# A nanobody on the strands of a bacterial single-stranded DNA-binding protein

## The surface under the binder

The surface we are looking at is a patch of neighbouring strands with a few loops at its edge. It is mixed in character: aromatic rings and histidines near the middle, lysines and an arginine to one side, and a run of glutamates. The target is a bacterial single-stranded DNA-binding protein, one of the family that coats and protects exposed DNA strands. The binder is a nanobody. Structures and outcomes alike are computed here, not measured, so treat every effect as likely but unverified.

Target sequence: MAIQTQQSFSGFVASDPQLSRTENGDARLYMKVGKEHYRQEQDGSFTQLETTFHHLVAFKAAAEQGHERLAKGDKVIADGYVREYSYQRDGQNVEGEEFVARRLGHD

Starting binder sequence: QVQLVESGGGSVQAGGSLRLSCAASGSDSDILQMGWYRQAPGKQRELVAAIMFYGRTNYADFVKGRFTISRDNAKNTVYLQMNSLKPEDTAVYYCKAIYLGDDPTAKAYNYWGQGTQVTVSS

Residues are numbered sequentially along each chain, not by an antibody scheme. In the starting model, binder L100, in CDR3, sits against target K32, F53, H54 and H55. Binder D30 pairs with target K32, R56 with E36, and K96 with E50. CDR2 covers target F12, A14, K72 and G73. Each variant below is compared with the best design so far, which I call the template.

## CDR2 edge and the CDR3 turn

The first variant joins a CDR2 substitution to a CDR3 one: Y54→F/D103→H. Predicted affinity stays about level, and the template is kept. Binder Y54 lies against target A14, K72 and G73; F54 keeps those neighbours and adds F12. At 103 the backbone hydrogen bond to target H55 survives. Phenylalanine keeps the aromatic ring, which may be why so little changes.

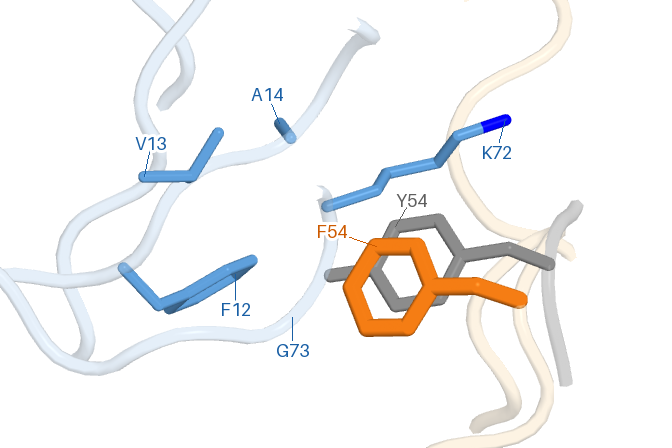
Close-up of Y54→F, old side chain gray and new one orange, beside target residues F12, V13, A14, K72 and G73 in blue. These views use one predicted model apiece and draw its polar contacts as dashes; only those that persist from model to model count as bonds in the text.

Next, two CDR3 substitutions together: L100→K/A106→S. This pair is predicted to destabilize the complex severely, so the template stands. Binder L100 rests against target K32, F53, H54 and H55, and its backbone bonds to K32; A106 offers a backbone hydrogen bond to H55. The variant's own interface cannot be modelled with confidence. A likely factor is the new lysine's positive charge beside target K32, though this pair cannot separate the two changes.

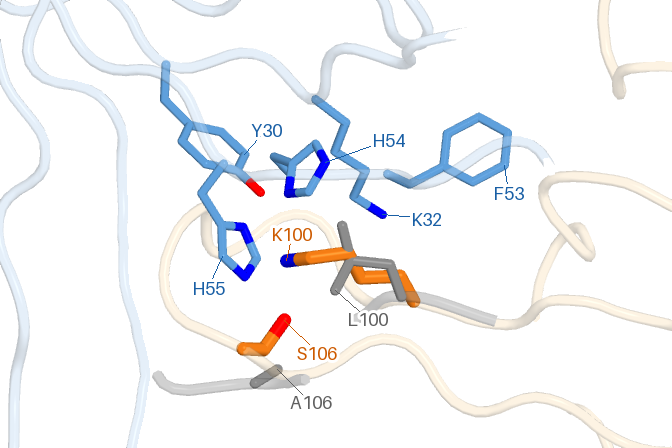
Close-up of L100→K/A106→S, laid onto the earlier design's pose, with target Y30, K32, F53, H54 and H55.

The third variant spans CDR2 and CDR3: N58→S/D102→E/D103→E. The predicted effect is negative, and the template does not change. In it, binder N58 hydrogen-bonds to target Q48, D102 pairs with K32 and also bonds to Y30 through its backbone, and D103 reaches H55 by backbone. None of these can be placed reliably in the variant. Glutamate keeps the charge of aspartate but is longer, which may upset a close fit; the three changes are not separated.

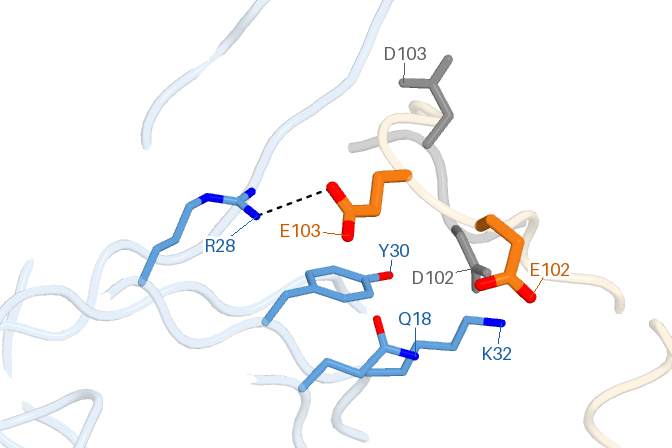
Close-up of D102→E and D103→E, with target Q18, R28, Y30 and K32.

## The far side of CDR3

A single substitution now, T105→P in CDR3. Predicted affinity falls, and we stay with the template. Binder T105 touches target Y85 and Y87 and hydrogen-bonds to Y87. No trustworthy arrangement emerges for the proline. Proline is rigid and lacks threonine's hydroxyl, so it probably suits this stretch of loop poorly.

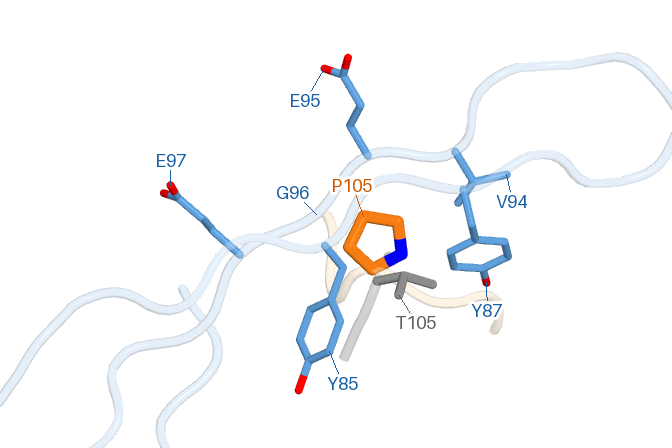
Close-up of T105→P, laid onto the earlier design's pose, with target Y85, Y87, V94, E95, G96 and E97.

One position along, A106→S is tried alone. Predicted affinity increases, and this variant becomes the template. The backbone hydrogen bond from position 106 to target H55 remains, and serine adds a second hydrogen bond to the same histidine. Elsewhere, binder N110 gains a hydrogen bond to target E50, while M52 and Y54 give up some CDR2 contacts. The added hydroxyl beside a polar histidine is the plausible reason. It also suggests that serine was not what hurt the earlier pairing with L100→K.

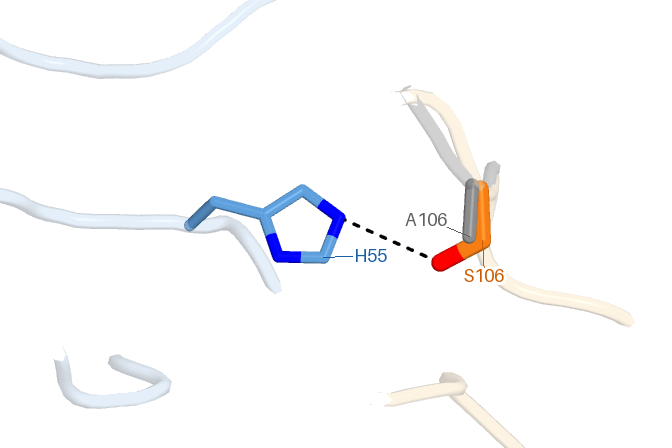
Close-up of A106→S beside target H55.

## CDR1 over the central phenylalanine

In CDR1, the substitution is Q33→I. It is predicted to diminish binding, and A106→S remains the template's latest change. Both glutamine and isoleucine sit against target F53, so that contact does not explain the result. Around it, binder Y37 picks up a hydrogen bond to target E50 as N110 loses its own. Perhaps the site prefers a polar side chain to a greasy, branched one.

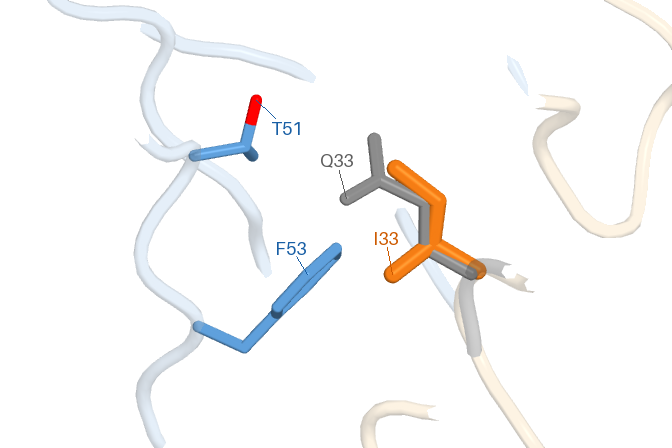
Close-up of Q33→I, with target T51 and F53.

## Back to CDR2 and the CDR3 turn

Here Y54→F returns with a new partner, D103→T. Predicted affinity is essentially unchanged, so nothing is carried forward. Binder residue 54 touches target F12 and G73 before and after, and residue 103 keeps its backbone hydrogen bond to H55. Small gains appear nearby, from binder R56 to F12 and from P104 to Y85. With the main contacts preserved, a flat result is unsurprising.

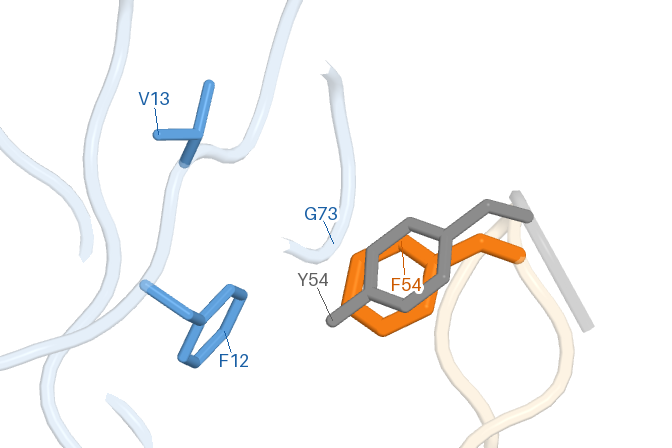
Close-up of Y54→F, with target F12, V13 and G73.

The next variant pairs Y54→L with L100→T. Predicted affinity falls steeply, and the template is retained. Before the change, Y54 lies near target F12 and G73, while L100 covers K32, F53, H54 and H55. Afterwards neither residue has a dependable position. Threonine is smaller and more polar than leucine, which may leave the centre poorly filled, but the two changes arrive together.

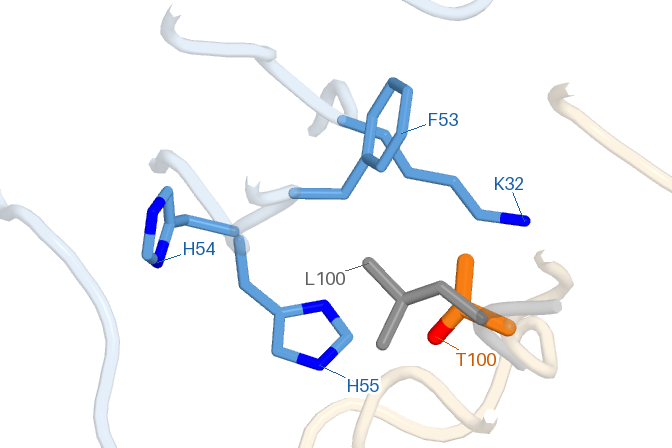
Close-up of L100→T, laid onto the earlier design's pose, with target K32, F53, H54 and H55.

## The leucine at the centre

Now position 100 is changed by itself, L100→V. The predicted effect is strongly negative, and leucine stays in the template. Valine is still greasy, but it is shorter than the leucine that spans target K32, F53, H54 and H55, and the model loses confidence in the interface. Size as well as greasiness therefore seems to matter.

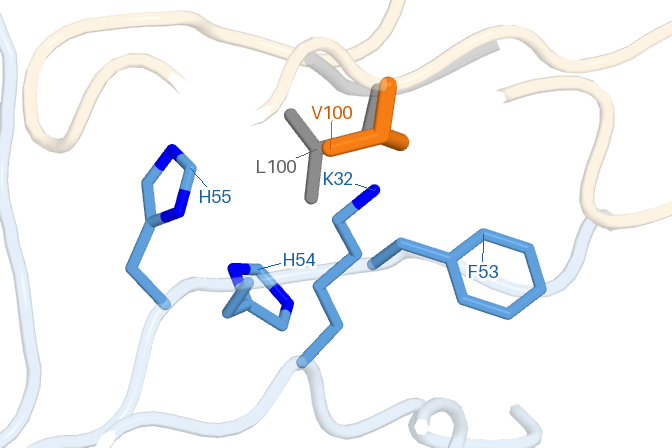
Close-up of L100→V, laid onto the earlier design's pose, with target K32, F53, H54 and H55.

## A three-part change across CDR2 and CDR3

This variant combines Y54→M/K96→N/D103→Y. It is predicted to weaken the complex, and the template is unaltered. Binder K96 pairs with target E50 in the template; N96 has no lasting partner. M54 keeps F12 but not G73. Y103 finds Y30, H55 and a hydrogen bond to E98, yet the whole binder settles differently, and L32 and Q33 in CDR1 lose contacts. Losing the lysine's charge opposite E50 is one plausible cost among three entangled changes.

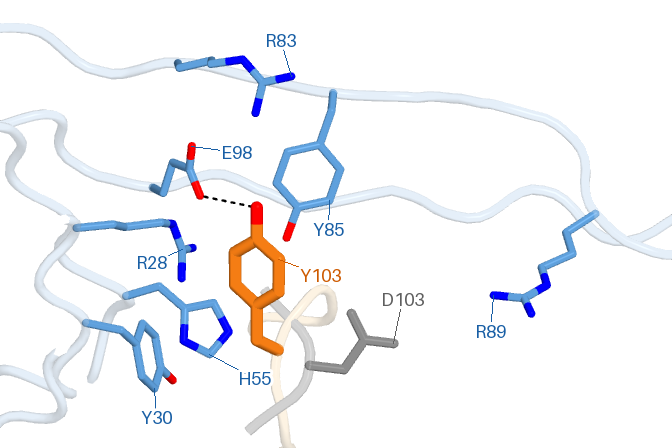
Close-up of D103→Y, with target R28, Y30, H55, R83, Y85, R89 and E98.

## The centre, with CDR1 and CDR2 around it

At position 100 again, the substitution is L100→Q. Predicted affinity drops sharply, and the template keeps its leucine. Glutamine is polar where leucine is greasy, and its neighbours would include the ring of target F53. With no reliable interface to inspect, the likeliest reading is that a polar side chain pays a price for being buried here.

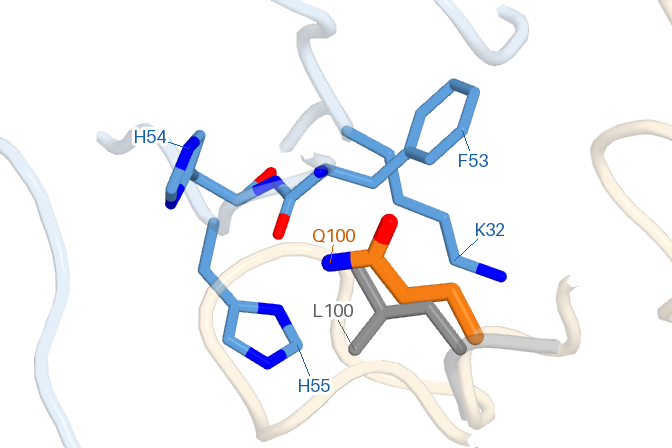
Close-up of L100→Q, laid onto the earlier design's pose, with target K32, F53, H54 and H55.

Three regions change at once in L32→P/Y54→H/N110→R. The variant is predicted to destabilize the complex greatly, so it is set aside. In the template, binder L32 leans on target K32 and F53, Y54 meets F12 and G73, and N110 hydrogen-bonds to E50. None of the replacements is placed with confidence. Proline's rigidity could disturb CDR1, but nothing here isolates it from the other two.

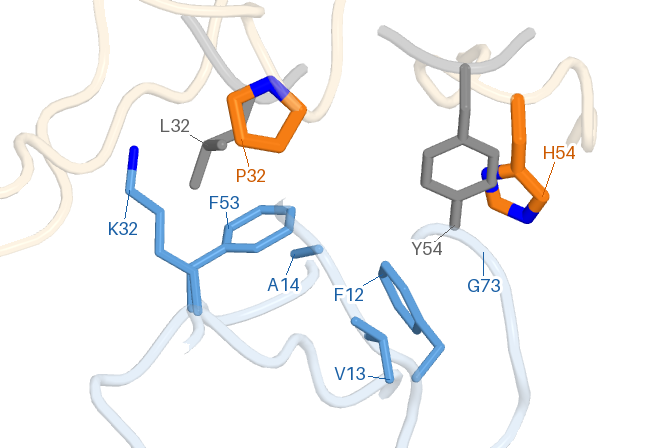
Close-up of L32→P and Y54→H, with target F12, V13, A14, K32, F53 and G73.

In CDR2, we test M52→L alone. The predicted effect is positive, and the substitution joins A106→S in the template. Methionine and leucine both touch target F12 and F53, so the listed contacts do not explain the gain. All we can say is that a greasy side chain is retained between two aromatic neighbours, and that leucine is the one the model favours.

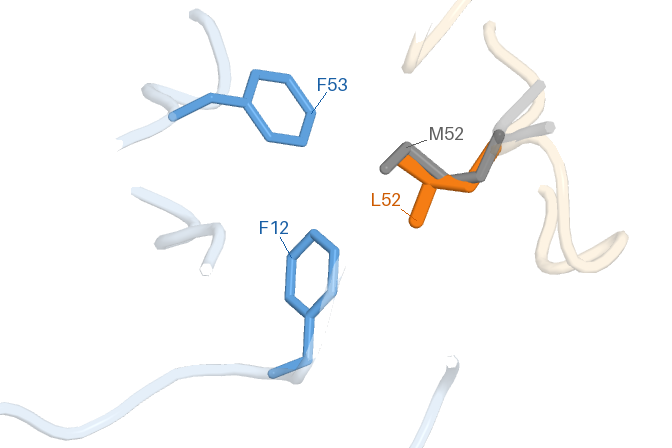
Close-up of M52→L, with target F12 and F53.

With that in place, L100→E puts an acid at the centre of CDR3. Predicted affinity falls heavily, and the template is untouched. A negative charge might look attractive beside target K32, but the model finds no dependable interface. Leucine also covers F53, H54 and H55, and a charged side chain is probably a poor substitute for that greasy cover.

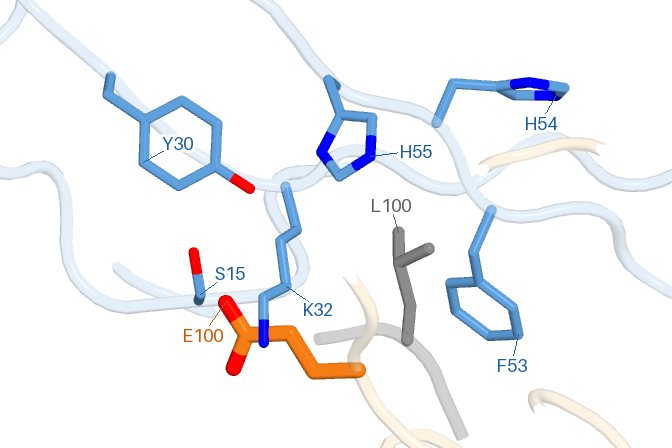
Close-up of L100→E, laid onto the earlier design's pose, with target S15, Y30, K32, F53, H54 and H55.

## CDR3 against the tyrosines and glutamates

Two neighbours change together in P104→R/T105→M. This is predicted to boost binding, and both substitutions enter the template. Binder P104 touches only target Y85; R104 keeps that contact, adds a backbone hydrogen bond to Y87 and pairs with E98. M105 gains backbone hydrogen bonds to H55 and Y85 and lies against R89, giving up Y87 and V94. The arginine's charge suits the glutamate-rich edge, though the pair shares the credit.

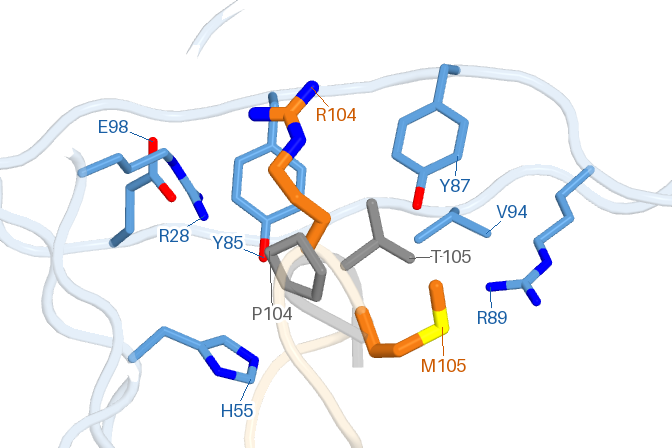
Close-up of P104→R/T105→M, with target R28, H55, Y85, Y87, R89, V94 and E98.

## CDR1 again, then three loops together

Q33→I returns on this updated template. Predicted affinity decreases, this time by a large margin, and glutamine remains. As before, the residue touches target F53 either way. The listed loss is elsewhere, between binder I98 and target E50, and does not obviously account for so large an effect. A dislike of greasy isoleucine at this position remains a reasonable guess.

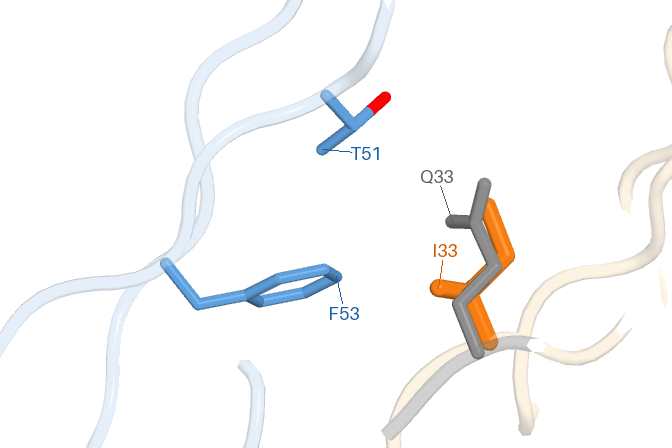
Close-up of Q33→I on the updated template, with target T51 and F53.

The next variant combines Q33→S/Y54→L/M105→T. Predicted affinity rises, and all three substitutions are carried forward. S33 still touches target F53. L54 keeps K72 and exchanges G73 for F12, a greasy partner for a greasy side chain. T105 retains the backbone hydrogen bonds to H55 and Y85 but leaves R89. The essential contacts survive with smaller side chains; which change helps is not resolved.

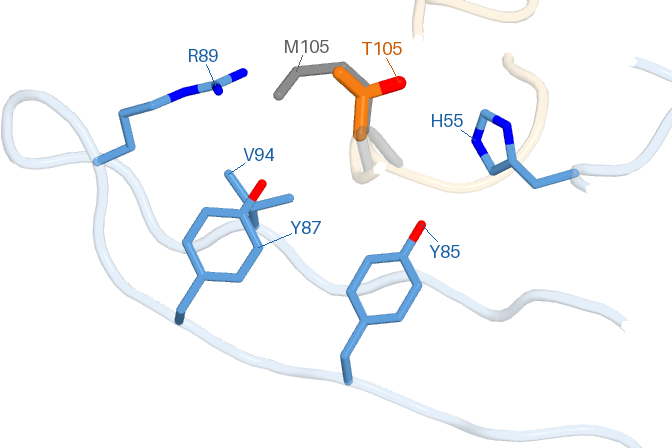
Close-up of M105→T, with target H55, Y85, Y87, R89 and V94.

## The centre and its flanks

On this template comes L100→Q/R104→M/K107→Y. It is predicted to diminish binding drastically, and none of it is kept. Binder L100 holds its usual place, R104 touches target Y85 and bonds by backbone to Y87, and K107 lies along G96 and E97. The variant yields no reliable contacts. Glutamine's polarity at position 100 probably contributes, and two positive charges near the target's glutamates disappear as well.

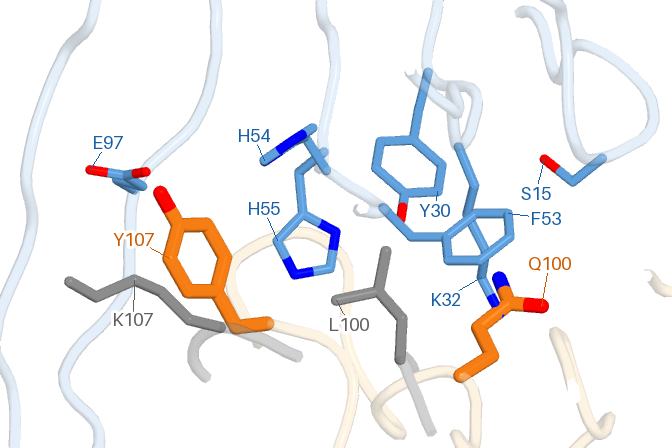
Close-up of L100→Q and K107→Y, laid onto the earlier design's pose, with target S15, Y30, K32, F53, H54, H55 and E97.

Another triple follows: D30→Y/Y59→F/L100→F. Predicted affinity plunges, and the template stands. Binder D30 pairs with target K32, Y59 has no steady partner, and L100 occupies the centre. None of the new side chains can be placed with confidence. Tyrosine cannot supply aspartate's charge, and phenylalanine is bulkier than leucine, so either could hurt.

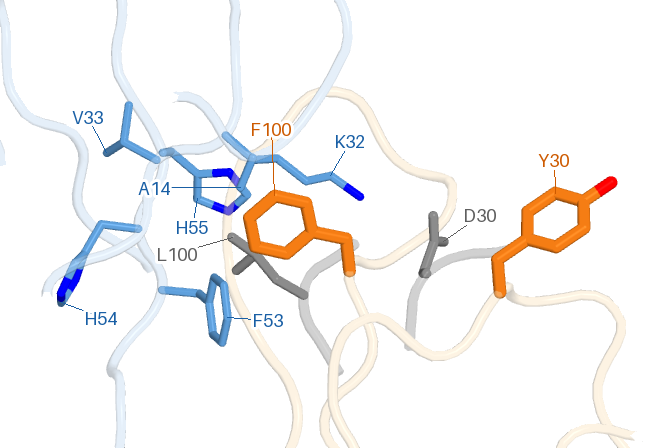
Close-up of D30→Y and L100→F, laid onto the earlier design's pose, with target A14, K32, V33, F53, H54 and H55.

## The design that remains

The best design is the variant that brought in Q33→S/Y54→L/M105→T. Against the start it carries Q33→S, M52→L, Y54→L, P104→R and A106→S, with threonine back at 105. Its predicted affinity is far higher than the starting design's, and its modelled interface is confident.

Final binder sequence: QVQLVESGGGSVQAGGSLRLSCAASGSDSDILSMGWYRQAPGKQRELVAAILFLGRTNYADFVKGRFTISRDNAKNTVYLQMNSLKPEDTAVYYCKAIYLGDDRTSKAYNYWGQGTQVTVSS

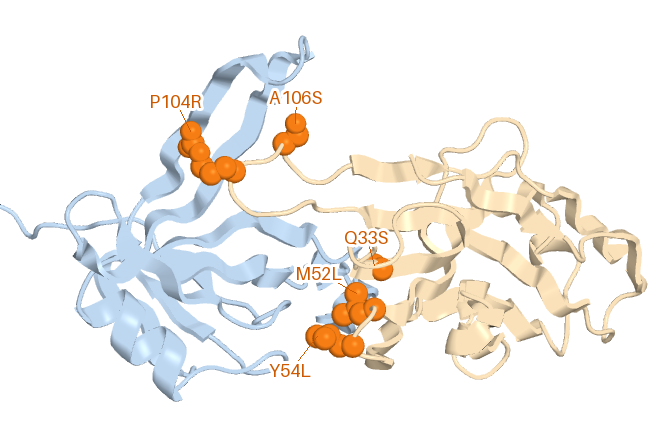
The whole final complex, target pale blue and binder pale orange, with the side chains that differ from the start as orange spheres.

## What this target wants from a binder

The predictions favor leucine at binder position 100 above all. Valine, glutamine and glutamate each fail badly alone, and lysine, threonine and phenylalanine appear only in variants that fall just as far. The patch formed by target K32, F53, H54 and H55 seems to want a greasy side chain of leucine's size.

Around it, they favor serine at 106, beside target H55, and leucine at 52, between F12 and F53. Both gains come from single substitutions. At 33, avoid isoleucine, which loses twice; serine is acceptable within an improved combination. At 105, avoid proline; threonine and methionine both occur in improved designs.

Charges should oppose the target's own. In the final model, binder D30 faces K32, R56 faces E36, K96 faces E50, and D103 faces R28, though D103 also sits close to the like-charged E98. Arginine at 104 arrives in a favorable pair, so its own share is uncertain. Variants that remove the charge at 30 or 96 do worse, but always with other changes.

Position 54 looks adaptable: phenylalanine changes little in two pairings, and leucine appears in both a gain and a steep loss, the latter alongside L100→T. Position 103 tolerates histidine or threonine in those same phenylalanine pairings, while glutamate and tyrosine there occur only in weaker combinations. Those last lessons are hints, best tested one substitution at a time.